Researcher: The target is the coenzyme Q-binding protein COQ10 START domain-containing protein from Mycobacteriales.

Target sequence: MSTITESVDVAVPVSVAYNQWTQFESFPEFMEGVESVQQLDDTHLLWIITIGLTARNFHATITEQHPDQRIAWKSDGLVRHAGVVTFHRIDDTHCRVTAQMDIDPGTVTETVADKTGIIRRRVAGDMQRFKDLVETRGSATGAWRGNIDPPDRLSASPPNS

Starting minibinder sequence: MSDEEYAEMRRMYLRDHGESFDIMVRWLRSGKLTKAELAEFVDRYAAEIPDEHFPMLWMLAGQ

All structures and binding effects discussed here are computed, not measured.

In the first trial, does P55F, in the binder's fourth helix, improve binding to the target?

Modeller: Yes, predicted binding improves greatly. The proline only grazes target I49, whereas phenylalanine rests against target L78, V79 and M101. The large ring probably covers a hydrophobic patch that proline cannot reach, though contacts also rearrange elsewhere. P55F becomes part of the parent sequence.

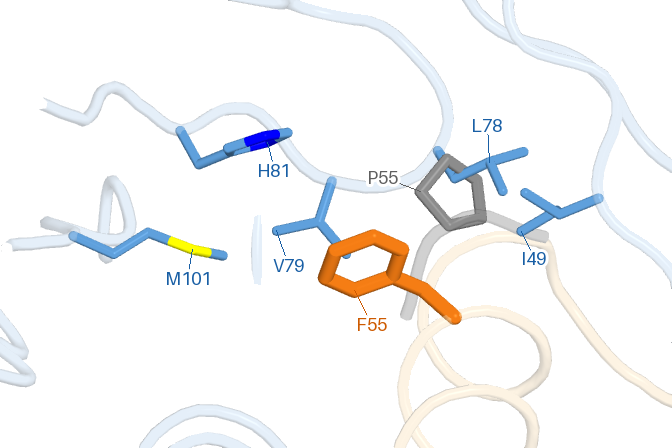
P55F, with the old side chain in gray, the new one in orange, and target I49, L78, V79, H81 and M101 in blue. Only one of the repeated predictions is pictured each time, with dashes for its possible hydrogen bonds; some don't hold up in repeat predictions, and the text doesn't count them.

Researcher: What does F21Q, in the binder's second helix, do to the strength of the complex?

Modeller: It is predicted to weaken it, so F21 stays. Phenylalanine lies against target K115, which glutamine hardly reaches. Binder A39 also loses target I51, and binder F55 loses target L78. A flexible polar side chain may support this edge of the interface less well than a ring.

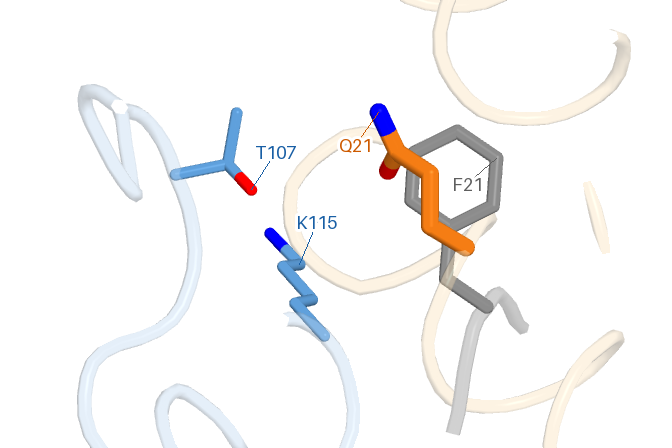
F21Q near target T107 and K115, with the old binder laid onto the new pose.

Researcher: Does D22E, in the same helix, make this a weaker binder?

Modeller: No, predicted binding is essentially unchanged. Aspartate forms a salt bridge with target K115. The longer glutamate touches target V112 instead, and binder H53 gains contact with target V108, so the gains may offset the loss. The parent sequence keeps D22.

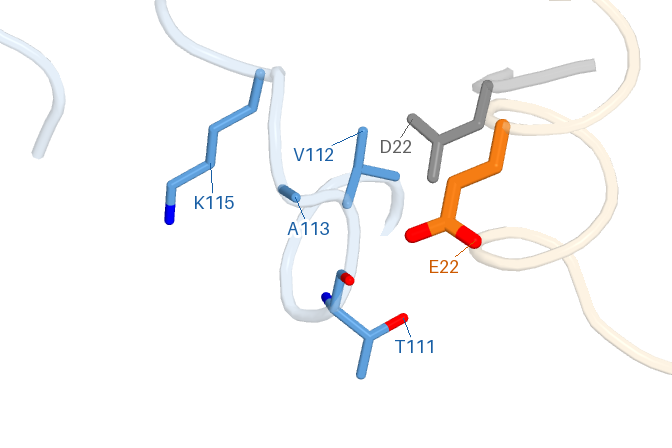
D22E with target T111, V112, A113 and K115.

Researcher: Does V25D, also in the second helix, improve binding?

Modeller: Yes, it is predicted to bind better. Aspartate keeps valine's contact with target I118 and adds a salt bridge to target R121, a charge pairing that probably explains the gain. Nearby, binder G18 gains a backbone hydrogen bond to target K115, while binder D22 and R29 settle against target K115 and R121, respectively. V25D joins P55F in the parent sequence.

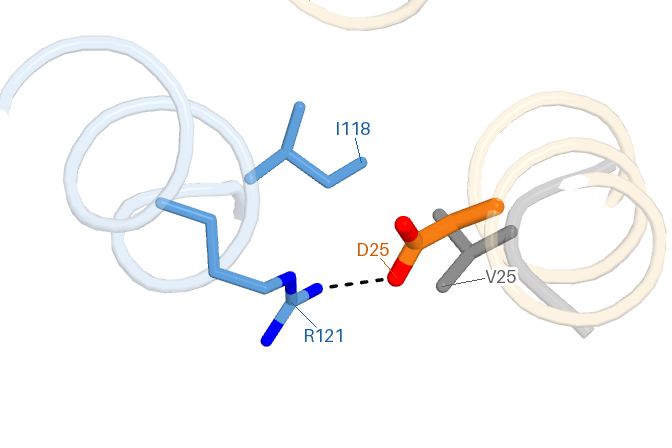
V25D with target I118 and R121.

Researcher: What does L60V, in the binder's fourth helix, do to the strength of the complex?

Modeller: Nothing notable, according to the prediction. Leucine and valine both touch target I118, so the smaller hydrophobic side chain seems sufficient without offering an advantage. L60 stays.

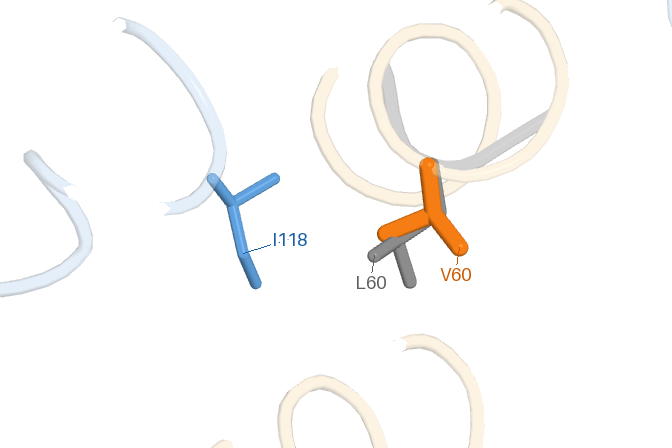
L60V with target I118.

Researcher: Does the neighbouring change M59L make this a weaker binder?

Modeller: No, modelled binding is about the same. Methionine sits against target I119 and R122. Leucine keeps both and adds target I118, but binder M56 loses target I119. This looks like a redistribution of hydrophobic contact, and the change is not carried forward.

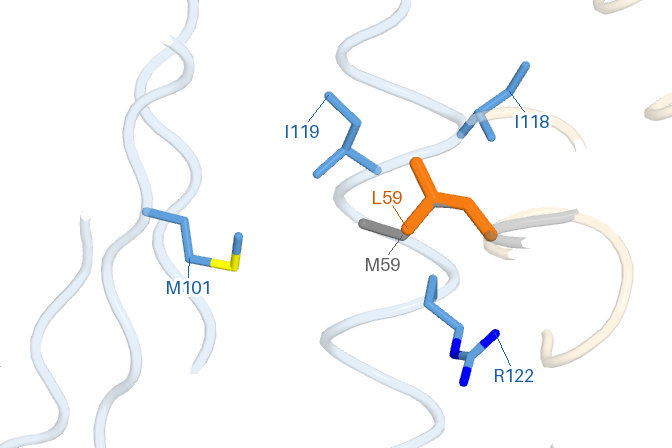
M59L with target M101, I118, I119 and R122.

Researcher: Does F55Y improve binding to the target?

Modeller: No, it is predicted to be roughly neutral. In the current parent sequence, the phenylalanine touches target L78 and V79. Tyrosine keeps these and also reaches target M101. The shared aromatic ring probably does the useful work, and F55 is retained.

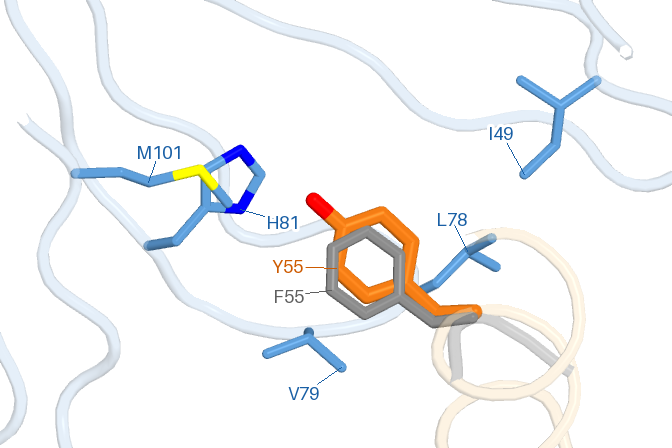
F55Y with target I49, L78, V79, H81 and M101.

Researcher: What does D43I, in the binder's third helix, do to the strength of the complex?

Modeller: It weakens it greatly in the prediction. Aspartate nestles against target G52 and L53, hydrogen bonding to the backbone of target L53 and T54 and to the T54 side chain. Isoleucine's side chain cannot make those bonds, a likely cause, although the variant cannot be placed reliably on the target. D43 stays.

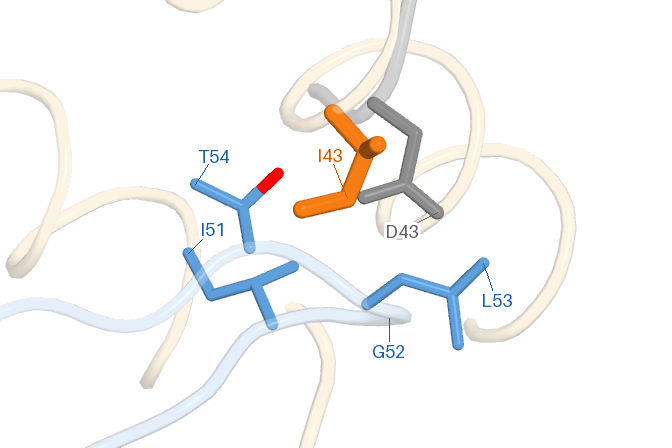
D43I near target I51, G52, L53 and T54, with the variant laid onto the parent's pose.

Researcher: Does H53F, in the fourth helix, make this a weaker binder?

Modeller: Yes, it is predicted to be much weaker, so H53 stays. Histidine has no consistent target contact, while phenylalanine touches target V108 and the binder shifts. Binder D51, F55 and W58 gain contacts, but binder G18 and D22 lose contacts with target K115, and binder F21 leaves target T111. Accommodating the ring may pull the second helix out of place.

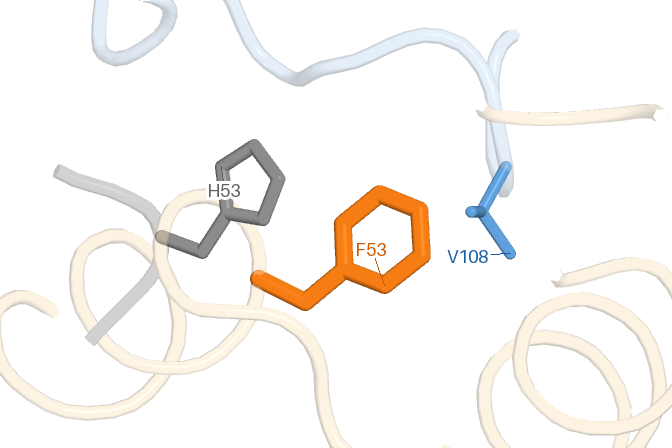
H53F near target V108, with the old binder laid onto the new pose.

Researcher: Does F54H, next along that helix, improve binding?

Modeller: No, it makes predicted binding far worse. Phenylalanine lies across target I49, T50, I51, T54 and R56. Histidine finds no stable contact, and the binder adopts a different pose. The smaller, more polar ring seems poorly suited to anchoring on these strands. The parent sequence keeps F54.

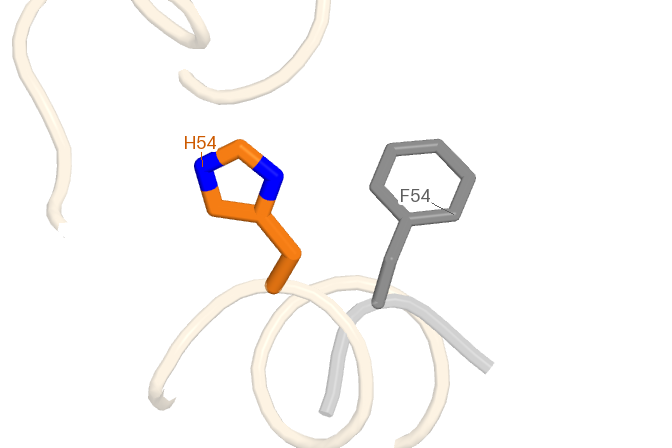
F54H, with the old binder laid onto the new pose and no target residue close enough to draw.

Researcher: With V25D now present, what does D22E do to the strength of the complex?

Modeller: Again, nothing notable is predicted. This time both acids lie against target K115 and form a salt bridge with it, although binder G18 loses its backbone hydrogen bond to that lysine. The extra length appears tolerated, but D22 stays.

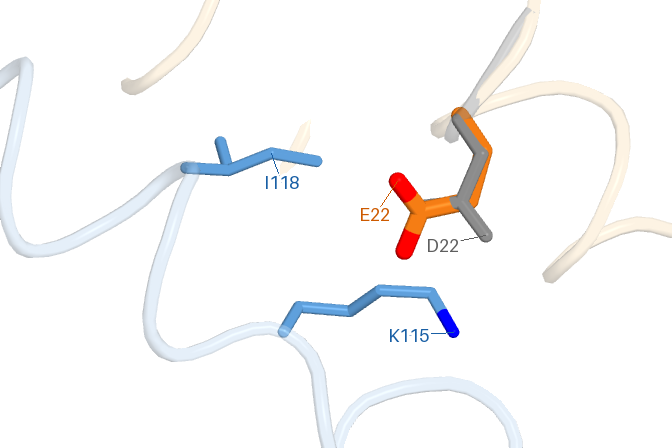
D22E with target K115 and I118.

Researcher: Does I49V, in the binder's loop before the fourth helix, make it a weaker binder?

Modeller: Yes, far weaker in the prediction. Both residues make a backbone hydrogen bond to target R56. Binder V42 loses contact with target T54, and binder E52 with target V108, but these losses do not readily explain so large an effect. The binder keeps I49.

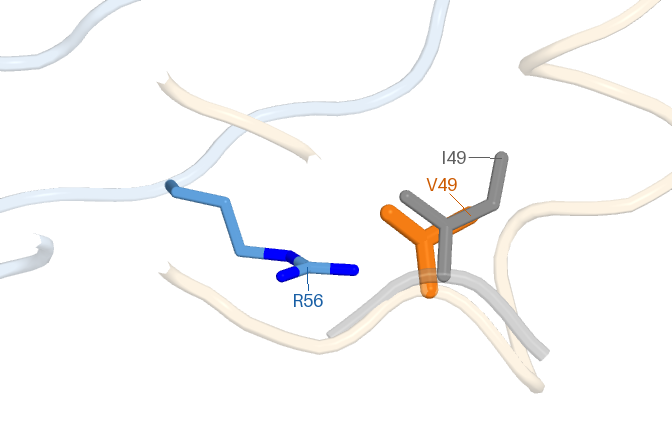
Binder change I49V with target R56.

Researcher: Does Q63D, at the binder's C-terminus, improve binding?

Modeller: No, the computed effect is roughly neutral. Glutamine only brushes target R121, R122 and R129. Aspartate forms a salt bridge with target R121, while binder R29 stops resting against that arginine. A charge pair at a potentially mobile chain end may be worth little. Q63 stays.

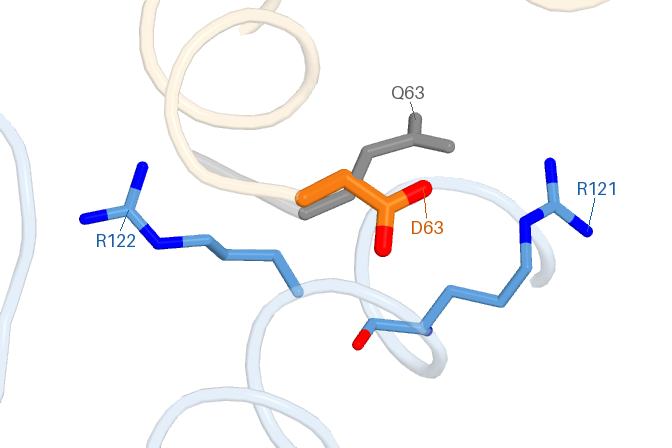
Q63D with target R121 and R122.

Researcher: What does K35N, in the binder's third helix, do to the strength of the complex?

Modeller: It is expected to weaken it sharply. Lysine forms a salt bridge with target E32, which the shorter, uncharged asparagine cannot reproduce. That loss is a plausible cause, but the variant has no dependable binding arrangement to inspect. K35 is retained.

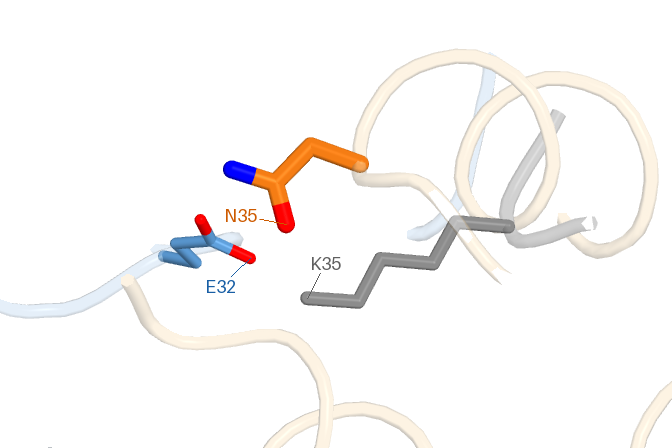
K35N near target E32, with the variant laid onto the parent's pose.

Researcher: Does W58L, in the fourth helix, make this a weaker binder?

Modeller: Yes, predicted binding is much weaker. Tryptophan fits against target M31, G33, I49, I51 and R122. Its ring hydrogen bonds to the backbone of target G33, and its own backbone bonds to target R122. The variant's placement is uncertain, but leucine lacks both the broad surface and the ring NH that this site seems to need. W58 stays.

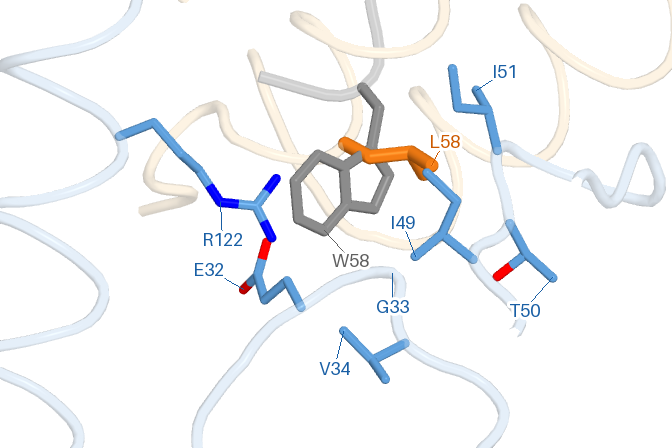
W58L near target G33, I49, I51 and R122, with the variant laid onto the parent's pose.

Researcher: Does E52L, near the start of that helix, improve binding?

Modeller: No, it makes modelled binding far worse. Glutamate lies against target V108, T109 and V112, hydrogen bonding to both the backbone and side chain of that threonine. The leucine variant yields no trustworthy pose. Despite the neighbouring valines, the site probably needs a hydrogen bond acceptor, and E52 stays.

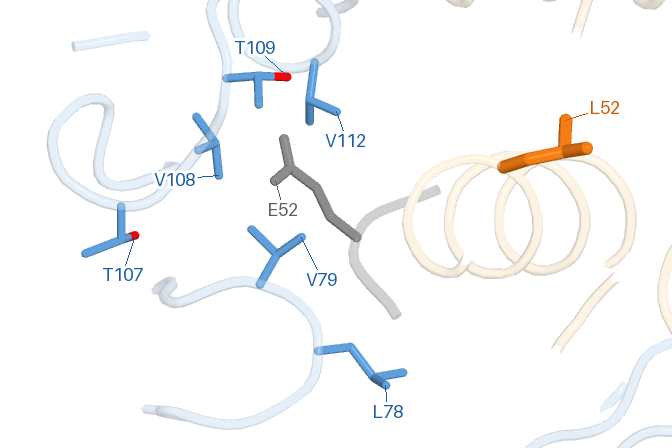
E52L near target T107, V108, T109 and V112, with the variant laid onto the parent's pose.

Researcher: What does H17M, in the binder's second helix, do to the strength of the complex?

Modeller: It is predicted to weaken it. Histidine and methionine each only skim target T111, and binder F55 even gains contact with target M101. The contacts do not explain the decline. H17 is kept.

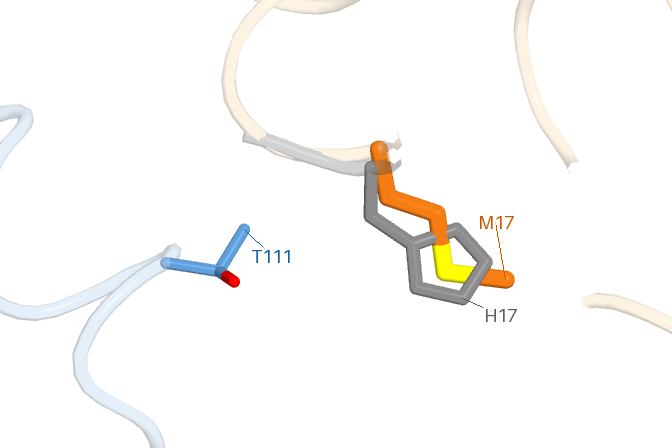
H17M with target T111.

Researcher: Does F55W make this a weaker binder of the target?

Modeller: No, computed binding is about unchanged. Tryptophan keeps phenylalanine's contacts with target L78 and V79 and extends to target I103, V112 and I119. As in the tyrosine trial, extra reach seems to add little once an aromatic ring covers the patch. F55 stays.

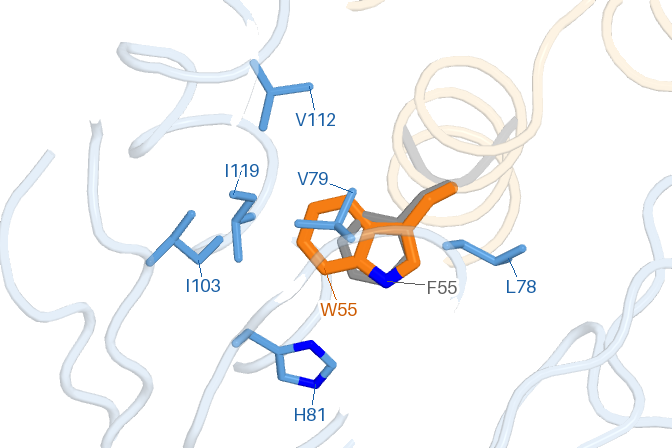
F55W with target L78, V79, H81, I103, V112 and I119.

Researcher: Does D22W improve binding to the target?

Modeller: No, it makes predicted binding worse. Tryptophan leans on target D114 in place of aspartate's salt bridge with target K115. Binder G18, F21 and E52 also lose contacts with target K115, T111 and V108, respectively. Since glutamate loses the bridge harmlessly in the first D22E trial, the bulky ring's wider disturbance may matter more. D22 stays.

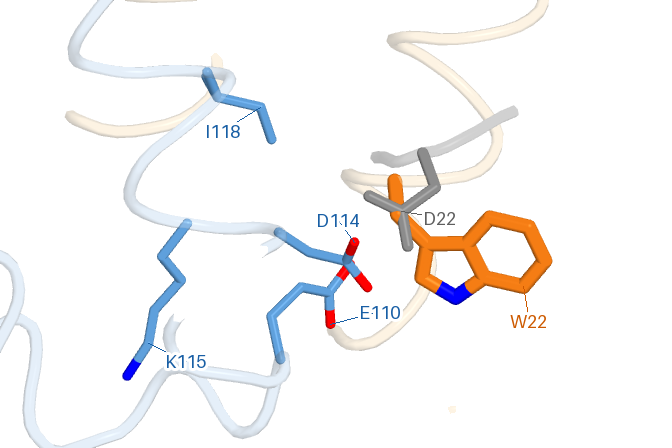
D22W with target E110, D114, K115 and I118.

Researcher: Which design comes out best overall?

Modeller: The one carrying P55F and V25D, which has a confidently modelled interface and is predicted to bind far better than the start.

Its sequence is: MSDEEYAEMRRMYLRDHGESFDIMDRWLRSGKLTKAELAEFVDRYAAEIPDEHFFMLWMLAGQ

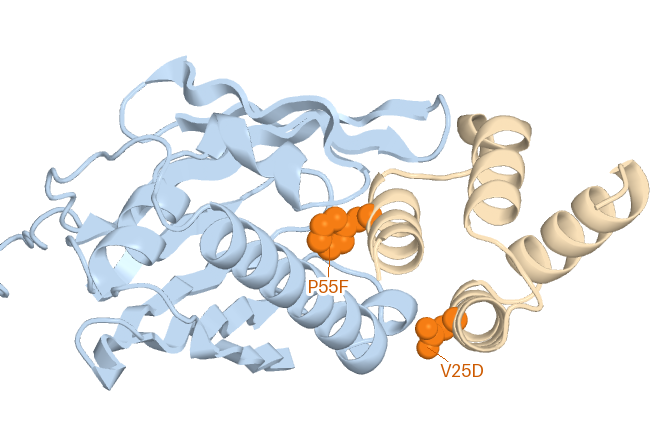
The whole final complex, with the target in pale blue, the binder in pale orange, and the P55F and V25D side chains as orange spheres.

Researcher: What does this target want from a binder?

Modeller: The predictions favor an aromatic core on the binder's fourth helix: F54 against the strands around target I51, W58 beside target G33 and R122, and phenylalanine, tyrosine or tryptophan at position 55 over target L78 and V79.

Around that core, they favor well-matched polar groups. Binder D43 and E52 supply carboxylates for hydrogen bonds around target T54 and T109, respectively. Binder K35 pairs with target E32, binder D25 pairs with target R121, and either acid serves at binder position 22. Binder positions 59 and 60 tolerate the conservative hydrophobic changes tried.

The predictions disfavor replacing the hydrogen-bonding acids with hydrophobic residues, removing the charge at binder position 35, shrinking or removing the rings at 21, 54 and 58, or adding bulky rings at 22 and 53. They also favor keeping binder H17 and I49, whose importance is not evident from their contacts.